The target is the ribonuclease P protein component from unclassified Acidobacteriota.

Target sequence: MPLRGKTTLSVTGKTLGFPKAVRLLRTAEFKKVYAEGRRYSLDSLIAFARNNRLIHSRIGFTLPRALGKAVERNRMRRRLREAIRQHLKDLGPGWDVVFHPRRATLTADFGRLEEIVQKFFLSLARQLPPSGTNEPTKSQR

Starting minibinder: QKEYSLKELENIAEKEFGDSSLLYPFYLYYFPNATKESKDKASEKEAKKILEDYKDFLKELKENE

A model of the two together, with the target as the first chain:
């Protein structure tokens, strides 16, 4: 497990409301997102997202020392996780997402951050076709 | 060498860490509008920080496995 106080990415150990199943943790998973995913510019931050073909979605972060002091990075991590946790239902299953905050993200209002995350998740969810089991679709692409 | 392109940083990362595939996001912290074809060059100080942050990231990921 990635652990507390050492990480530029991630996971400080136990994070309430952010279970292991929704965290992107492995090198191979990150590689696929950056190699196969799309880059999205989201006001003060960037995200990369890829359809993972799983029954749930997974979220990762990059939070290098270049962003700021450890206190500022930890605050950013908490605020992003909270915004994500509140709107993860809007994303639905099937996405691997890596959030790439920038220095401007450090000072963003939480309400604004929450709005950015929600709109982004809804936009990703709309990209997936409606659920159909084995029925041929009549839809046009 | 006093300035480093993204490609040069990727070459260094490949040689020193055996993996350059995730370097681009760390370069973006200094050149936020850059594409993978960017011609922006990092200073020697920026290059050291990019490579150090990238090294720490790779180490953290391997500890998760």

All structures and binding effects here are inferred by computation, not observed in experiments.

## Design 1: L61Y+E65R

In the starting binder, which is the first reference, L61 in helix 3 rests against target T27 and F30. The binder's terminal E65 touches target R26 and hydrogen-bonds to T27. The sequence containing L61Y+E65R is predicted to bind about as tightly, so the reference stays.

Y61 hydrogen-bonds to the backbone of target L25, R26 and T27, while R65 finds no steady partner and binder N64 leaves target L25. The gains and losses may cancel.

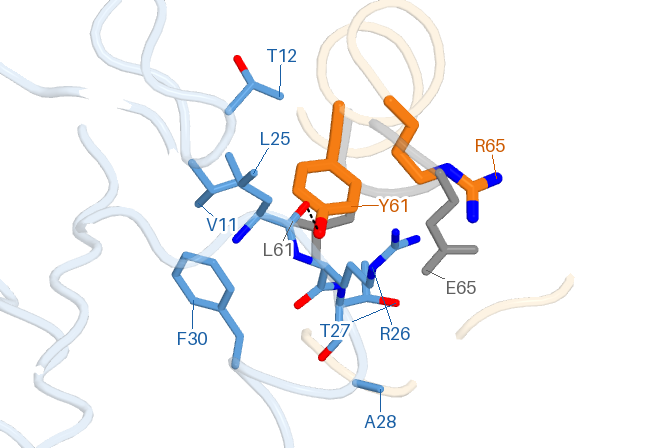
L61Y+E65R, with old side chains in gray, new ones in orange and target residues, including L25, R26, T27 and F30, in blue. Throughout, dashed lines are the polar contacts of just the one model drawn; the text goes by what most predictions agree on, which may be fewer bonds.

## Design 2: S21A+D40E

Both swaps lie in binder loops, where S21 grazes target K31 and D40 has no steady contact. Computed for S21A+D40E: essentially unaltered binding, and neither swap is kept.

A21 settles against target K31, and E40 stays clear of the target. A methyl group against a lysine probably adds too little to matter.

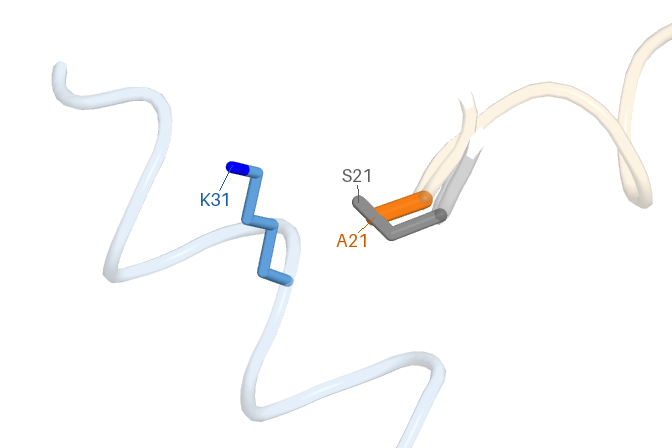
S21A beside target K31.

## Design 3: E60S+N64I

In binder helix 3, E60 has no lasting target contact, while N64 leans on target L25. Following E60S+N64I, the modelled complex shows impaired binding.

The variant cannot be placed reliably, so its contacts are unknown. Losing an acid near a basic target could hurt, but the two swaps cannot be separated.

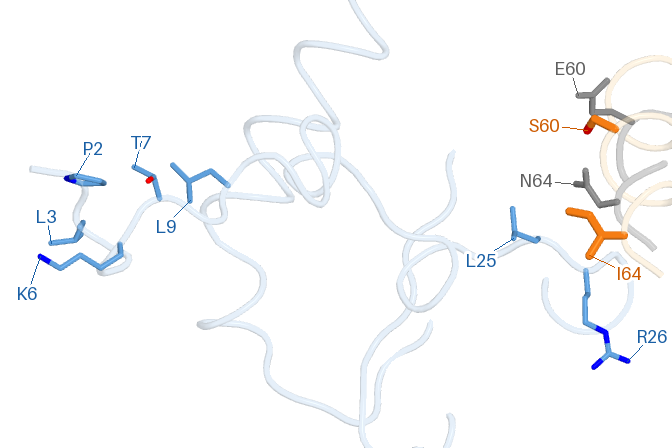
E60S+N64I, with target residues including K6, L25 and R26.

## Design 4: F57L+L61V

Binder F57 and L61, a turn apart in helix 3, both touch target F30, and L61 also meets target T27. F57L+L61V is expected to weaken binding.

No dependable binding geometry emerges. Both side chains stay hydrophobic but shrink, which may leave the helix fitting loosely around target F30.

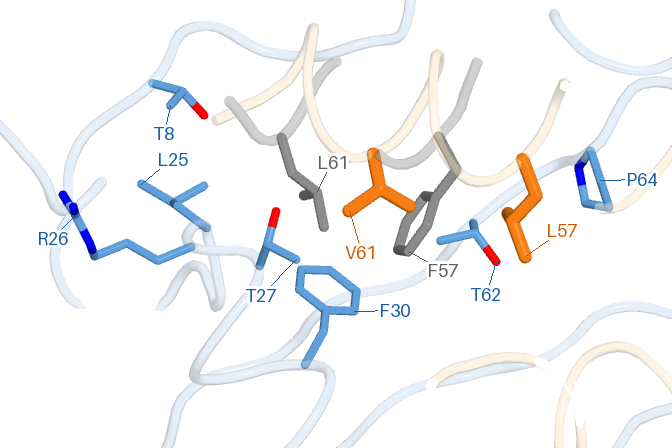
F57L+L61V near target T27, F30, T62 and P64.

## Design 5: K15E+F26I

Binder K15 in helix 1 makes no steady contact, and F26 in helix 2 lies against target P64. Here's my read on the prediction for K15E+F26I: probably a large gain in affinity. This design becomes the reference.

I26 still meets target P64, and E15 has no partner. Elsewhere, binder Y29 gains target A66 and binder E60 forms a salt bridge with target R77, while binder D53 and N64 lose their packing against target P64 and L25, respectively. The smaller isoleucine may let the helices seat better, and the charge reversal may suit a basic target. Neither swap is tested alone.

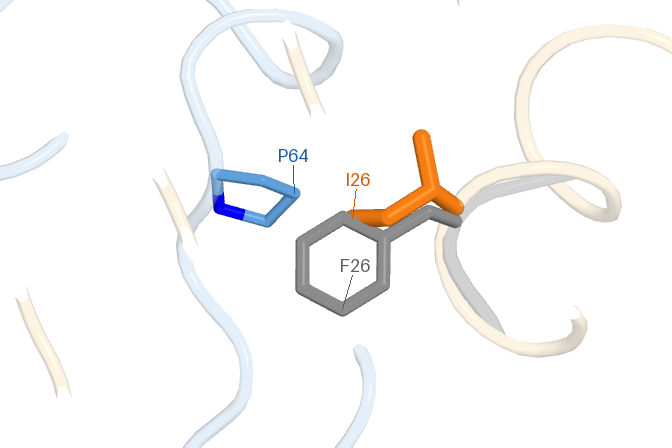
F26I beside target P64.

## Design 6: L28Y+F57V

In the new reference, L28 in helix 2 contacts target F48 and H100, and binder F57 now sits against target T62. The sequence containing L28Y+F57V is predicted to bind far more loosely.

Y28 reaches target R39, I46 and H100 but loses F48. V57 touches target T62 and P64, and binder D53 picks up target R65. These new contacts do not explain the loss, though tyrosine may be too bulky for its site, or valine too small.

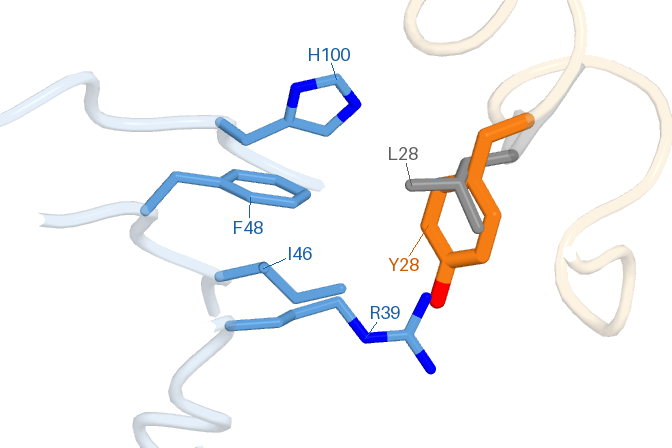
L28Y among target R39, I46, F48 and H100.

## Design 7: F57L+N64S

Along binder helix 3, F57 contacts target T62 and N64 only brushes target L25. Computed for F57L+N64S: much weaker binding.

The variant has no trustworthy placement. Every design so far that shrinks F57 fares worse, which suggests that its large ring matters, although a second swap is always present.

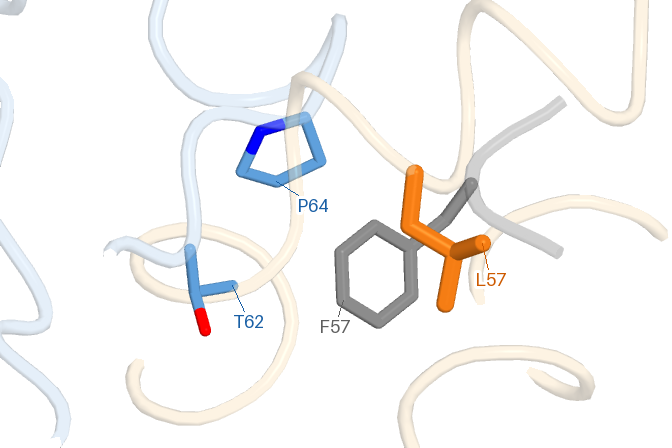
F57L near target T62 and P64, with the variant overlaid on the reference pose.

## Design 8: S21T+L22K

In the loop before binder helix 2, S21 touches target K31, and L22 nestles among target F30, K31 and Y34. Following S21T+L22K, the modelled complex shows severely impaired binding.

Where this variant sits is uncertain. L22K is the likelier cause, since it would put a positive charge in an aromatic patch and next to another lysine.

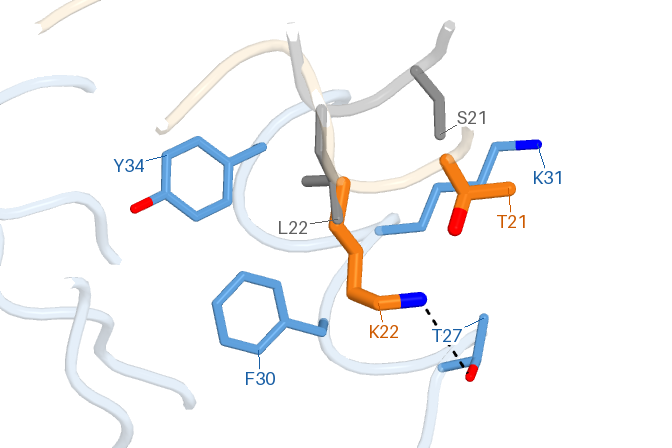
S21T+L22K with target F30, K31 and Y34.

## Design 9: Y24E+Y29I

In binder helix 2, Y24 hydrogen-bonds to target R39 and touches F48. Binder Y29 fits among target P64, A66, L67, H100 and P101, hydrogen-bonding to the backbone of T62 and P101. Y24E+Y29I is expected to weaken binding.

E24 hardly reaches target R39. I29 keeps most of the packing but loses the hydrogen bonds, and the salt bridge from binder E60 to target R77 also goes. Each tyrosine offers a ring and a hydroxyl together, which these replacements probably cannot match.

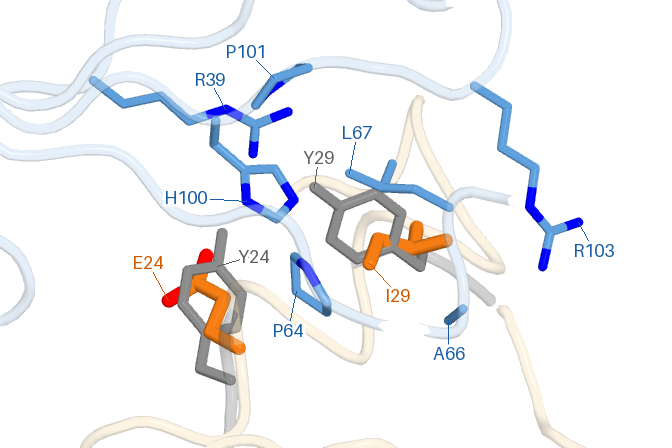
Y24E+Y29I with target residues including R39, P64, H100 and P101.

## Design 10: P25M+N64V

Binder P25 in helix 2 rests on target Y34, while binder N64 skims target L25. My read on the prediction for P25M+N64V: probably a large loss in affinity.

No reliable arrangement of the complex is found. Proline's compact ring suits an aromatic face and restrains the backbone, so a long, flexible methionine may spoil both effects.

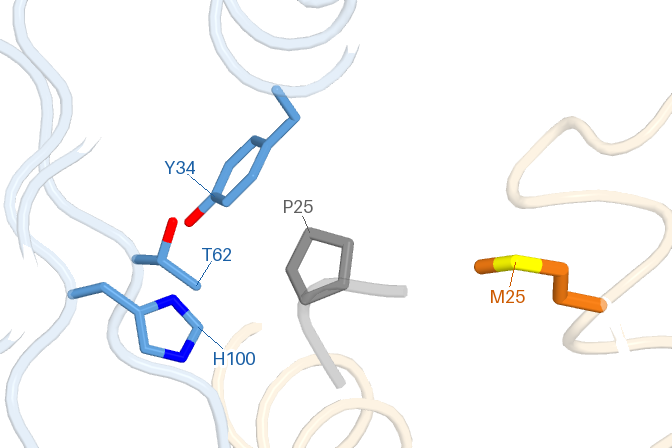
P25M near target Y34, T62 and H100, with the variant overlaid on the reference pose.

## Design 11: N64V+E65Q

At the binder's C-terminus, N64 grazes target L25, and E65 touches target R26 and hydrogen-bonds to T27. The sequence containing N64V+E65Q is predicted to bind more loosely.

V64 remains marginal, Q65 lets go of the target, and binder E60 loses its salt bridge to target R77. The negative charge of E65 may help hold this end of the binder near target R26.

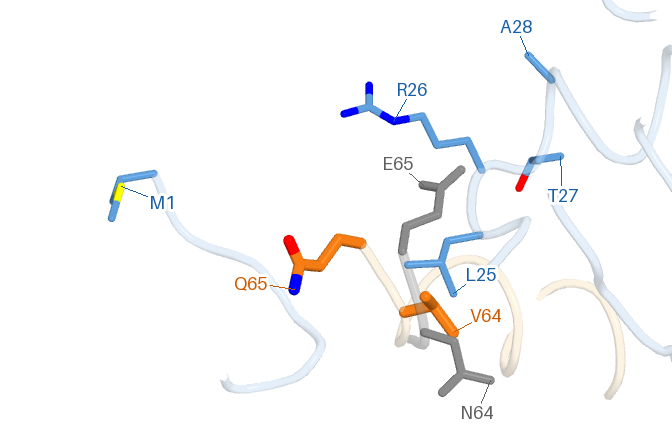
N64V+E65Q near target L25, R26 and T27.

## Design 12: P25T+Y29K

Binder P25 lies on target Y34, and binder Y29 fills the site between target P64 and H100. Computed for P25T+Y29K: much weaker binding.

The variant's position cannot be resolved. Lysine probably fits poorly where an aromatic ring was enclosed, and losing the proline may add to the cost.

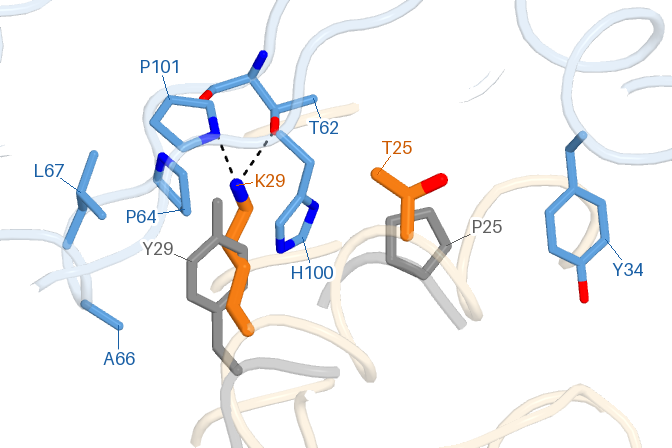
P25T+Y29K with target residues including Y34, P64 and H100.

## Design 13: E10K+K41L

Neither E10 in binder helix 1 nor K41 in a binder loop holds a steady target contact. Following E10K+K41L, the modelled complex shows improved binding. Both swaps carry forward into the new reference.

K10 and L41 also stay off the target, and the salt bridge from binder E60 to target R77 drops out. Contacts do not explain the gain, which might come from the binder's own fold.

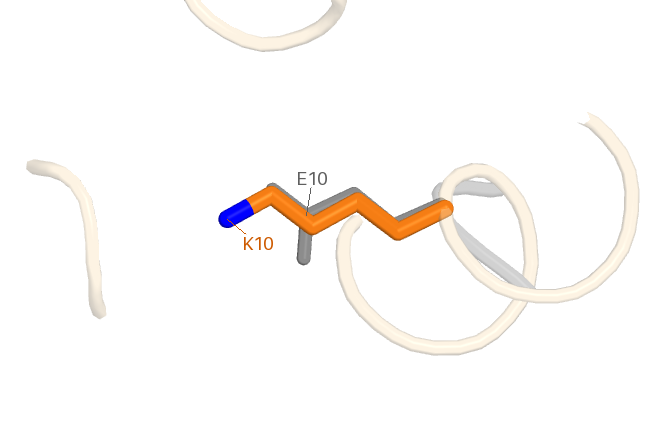
E10K, with no target residue near enough to draw.

## Design 14: Y29F+A42I

Binder Y29 hydrogen-bonds to the backbone of target T62 and P101, while A42, in a binder loop, has no steady partner. Y29F+A42I is expected to weaken binding.

F29 lies against target T62, P64, L67 and H100 without hydrogen bonds, and I42 stays off the target. Binder L28 and L61 gain contacts with target I46 and T27, respectively, but these apparently fall short. The missing hydroxyl is the likeliest cause.

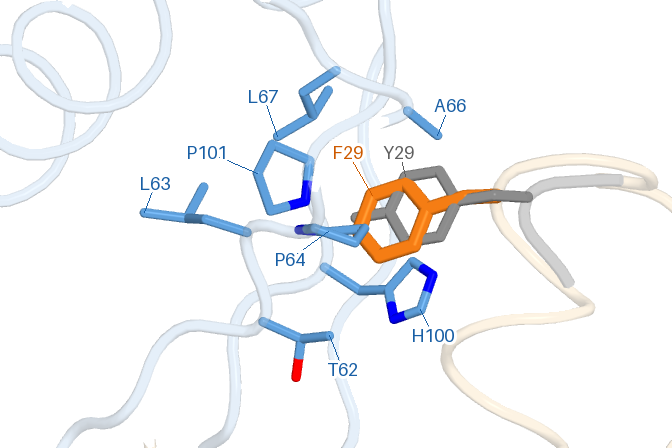
Y29F among target residues including T62, P64, H100 and P101.

## Design 15: Y29F+K36M

Binder Y29 bonds to the target backbone at T62 and P101, and binder loop residue K36 does so at Y34 and A35. My read on the prediction for Y29F+K36M: probably a large loss in affinity.

F29 keeps most of its packing, but M36 disengages and neither forms a hydrogen bond. The drop is greater than in design 14, suggesting that the lysine's amino group contributes too.

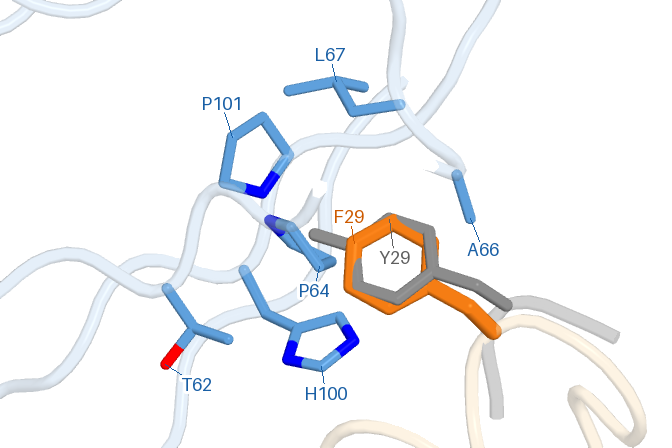
Y29F with target T62, P64, A66, L67, H100 and P101.

## Design 16: S21E+L23V

In the loop before binder helix 2, S21 touches target K31 and L23 has no lasting contact. The sequence containing S21E+L23V is predicted to bind more tightly, and it becomes the reference.

E21 keeps the packing and adds a salt bridge to target K31, while V23 stays off the target. The charge pair plausibly explains a gain that alanine did not bring in design 2, though L23V may contribute.

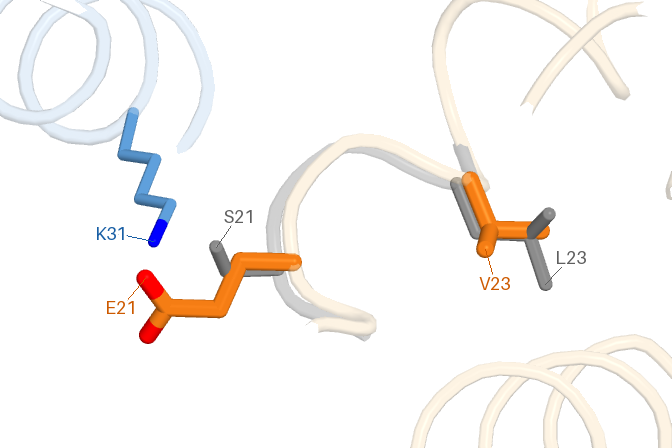
S21E+L23V beside target K31.

## Design 17: Y24M+Y29T

Binder Y24 engages target R39 and F48, and binder Y29 sits between target P64 and H100, bonded to the P101 backbone. Computed for Y24M+Y29T: much weaker binding.

M24 loses its hold on the target. T29 hydrogen-bonds to target H100 but no longer reaches P101, and binder D53 leaves target A66. A hydroxyl on a short side chain seems a poor substitute for tyrosine, although either swap could dominate.

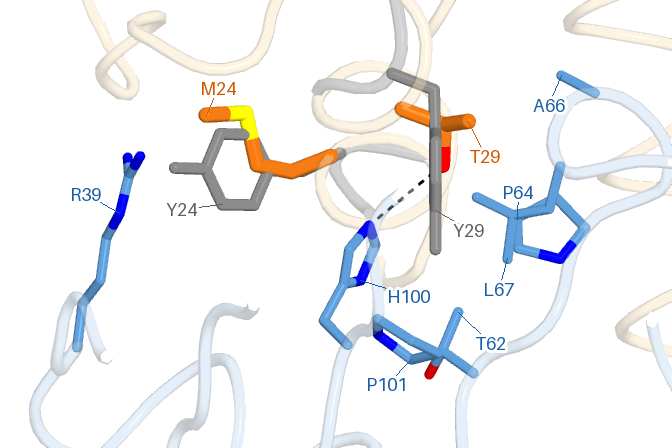
Y24M+Y29T with target residues including R39, P64, H100 and P101.

## Design 18: D53Y+F57L

In binder helix 3, D53 touches target A66 and F57 touches target T62. Following D53Y+F57L, the modelled complex shows severely impaired binding.

Y53 adds a hydrogen bond to the target A66 backbone, and L57 meets target T62 and P64. Helix 2 gains some contacts, but binder E21 loses its salt bridge, L22 loses target F30 and I26 loses target P64. Reshaping helix 3 may shift the binder away from a better overall fit.

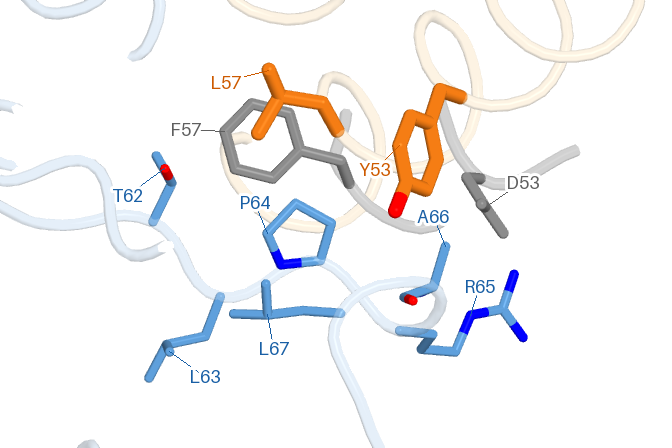
D53Y+F57L near target T62, P64, R65 and A66.

## Design 19: Y29M+K36F

Binder Y29 hydrogen-bonds to the target backbone at P101, and binder K36 at Y34 and A35. Y29M+K36F is expected to weaken binding greatly.

M29 keeps much of the packing and F36 touches target A35, but their hydrogen bonds are gone. Binder D53 and E65 also slip from target A66 and R26, respectively. As in design 15, nonpolar contact appears unable to replace these polar links.

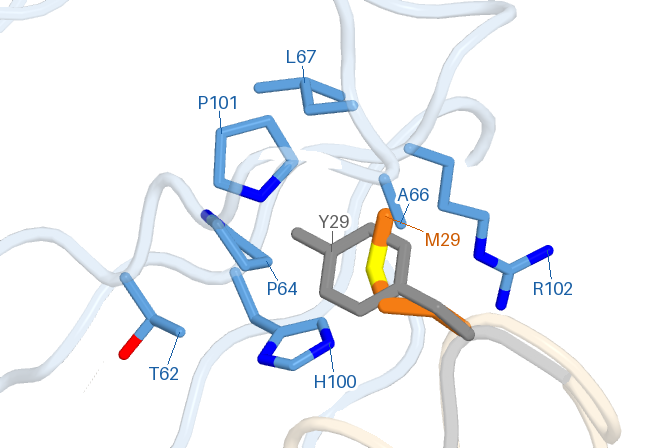
Y29M among target residues including P64, L67, H100 and P101.

## Overall result

The best is design 16, which carries E10K+K15E+S21E+L23V+F26I+K41L and is predicted to bind far more tightly than the starting binder.

Final sequence: QKEYSLKELKNIAEEEFGDSELVYPIYLYYFPNATKESKDLASEKEAKKILEDYKDFLKELKENE

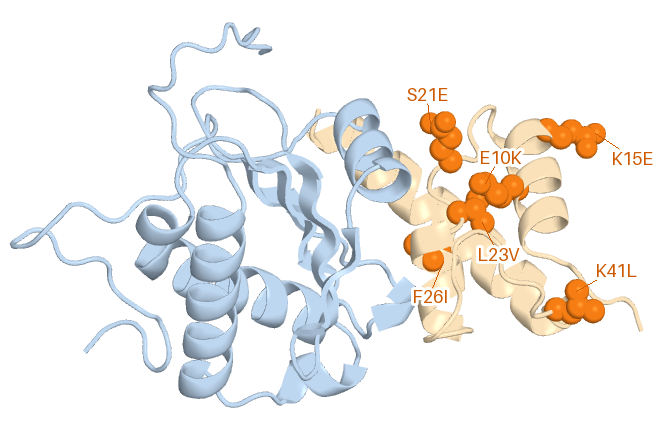
The final complex, with the target in pale blue, the binder in pale orange and side chains that differ from the start as orange spheres.

## What the target wants

The predictions favor an interface built around binder helix 2 and the loop before it. Hydrophobic L22 and compact P25 cover target Y34, isoleucine at 26 meets target P64, and L28 meets target F48 and H100. Tyrosine is preferred at binder position 24, against target R39 and F48, and especially at 29, where it combines ring packing with a bond to the target P101 backbone. Helix 3 appears to need large hydrophobic side chains, F57 and L61, against target T62 and F30.

Around this core, the predictions favor binder acids facing target bases: D19 and E21 at K31, D56 at R65, E65 near R26 and, less consistently, E60 at R77. Binder K36 supplies a hydrogen-bond donor for the backbone of target Y34 and A35.

They disfavor replacing binder Y29 or P25, shrinking F57, putting a positive charge at 22, and removing the polar groups of Y24 and K36 or the charge of E65. Because all swaps come in pairs, each of these preferences is an inference, best supported at binder positions 29 and 57.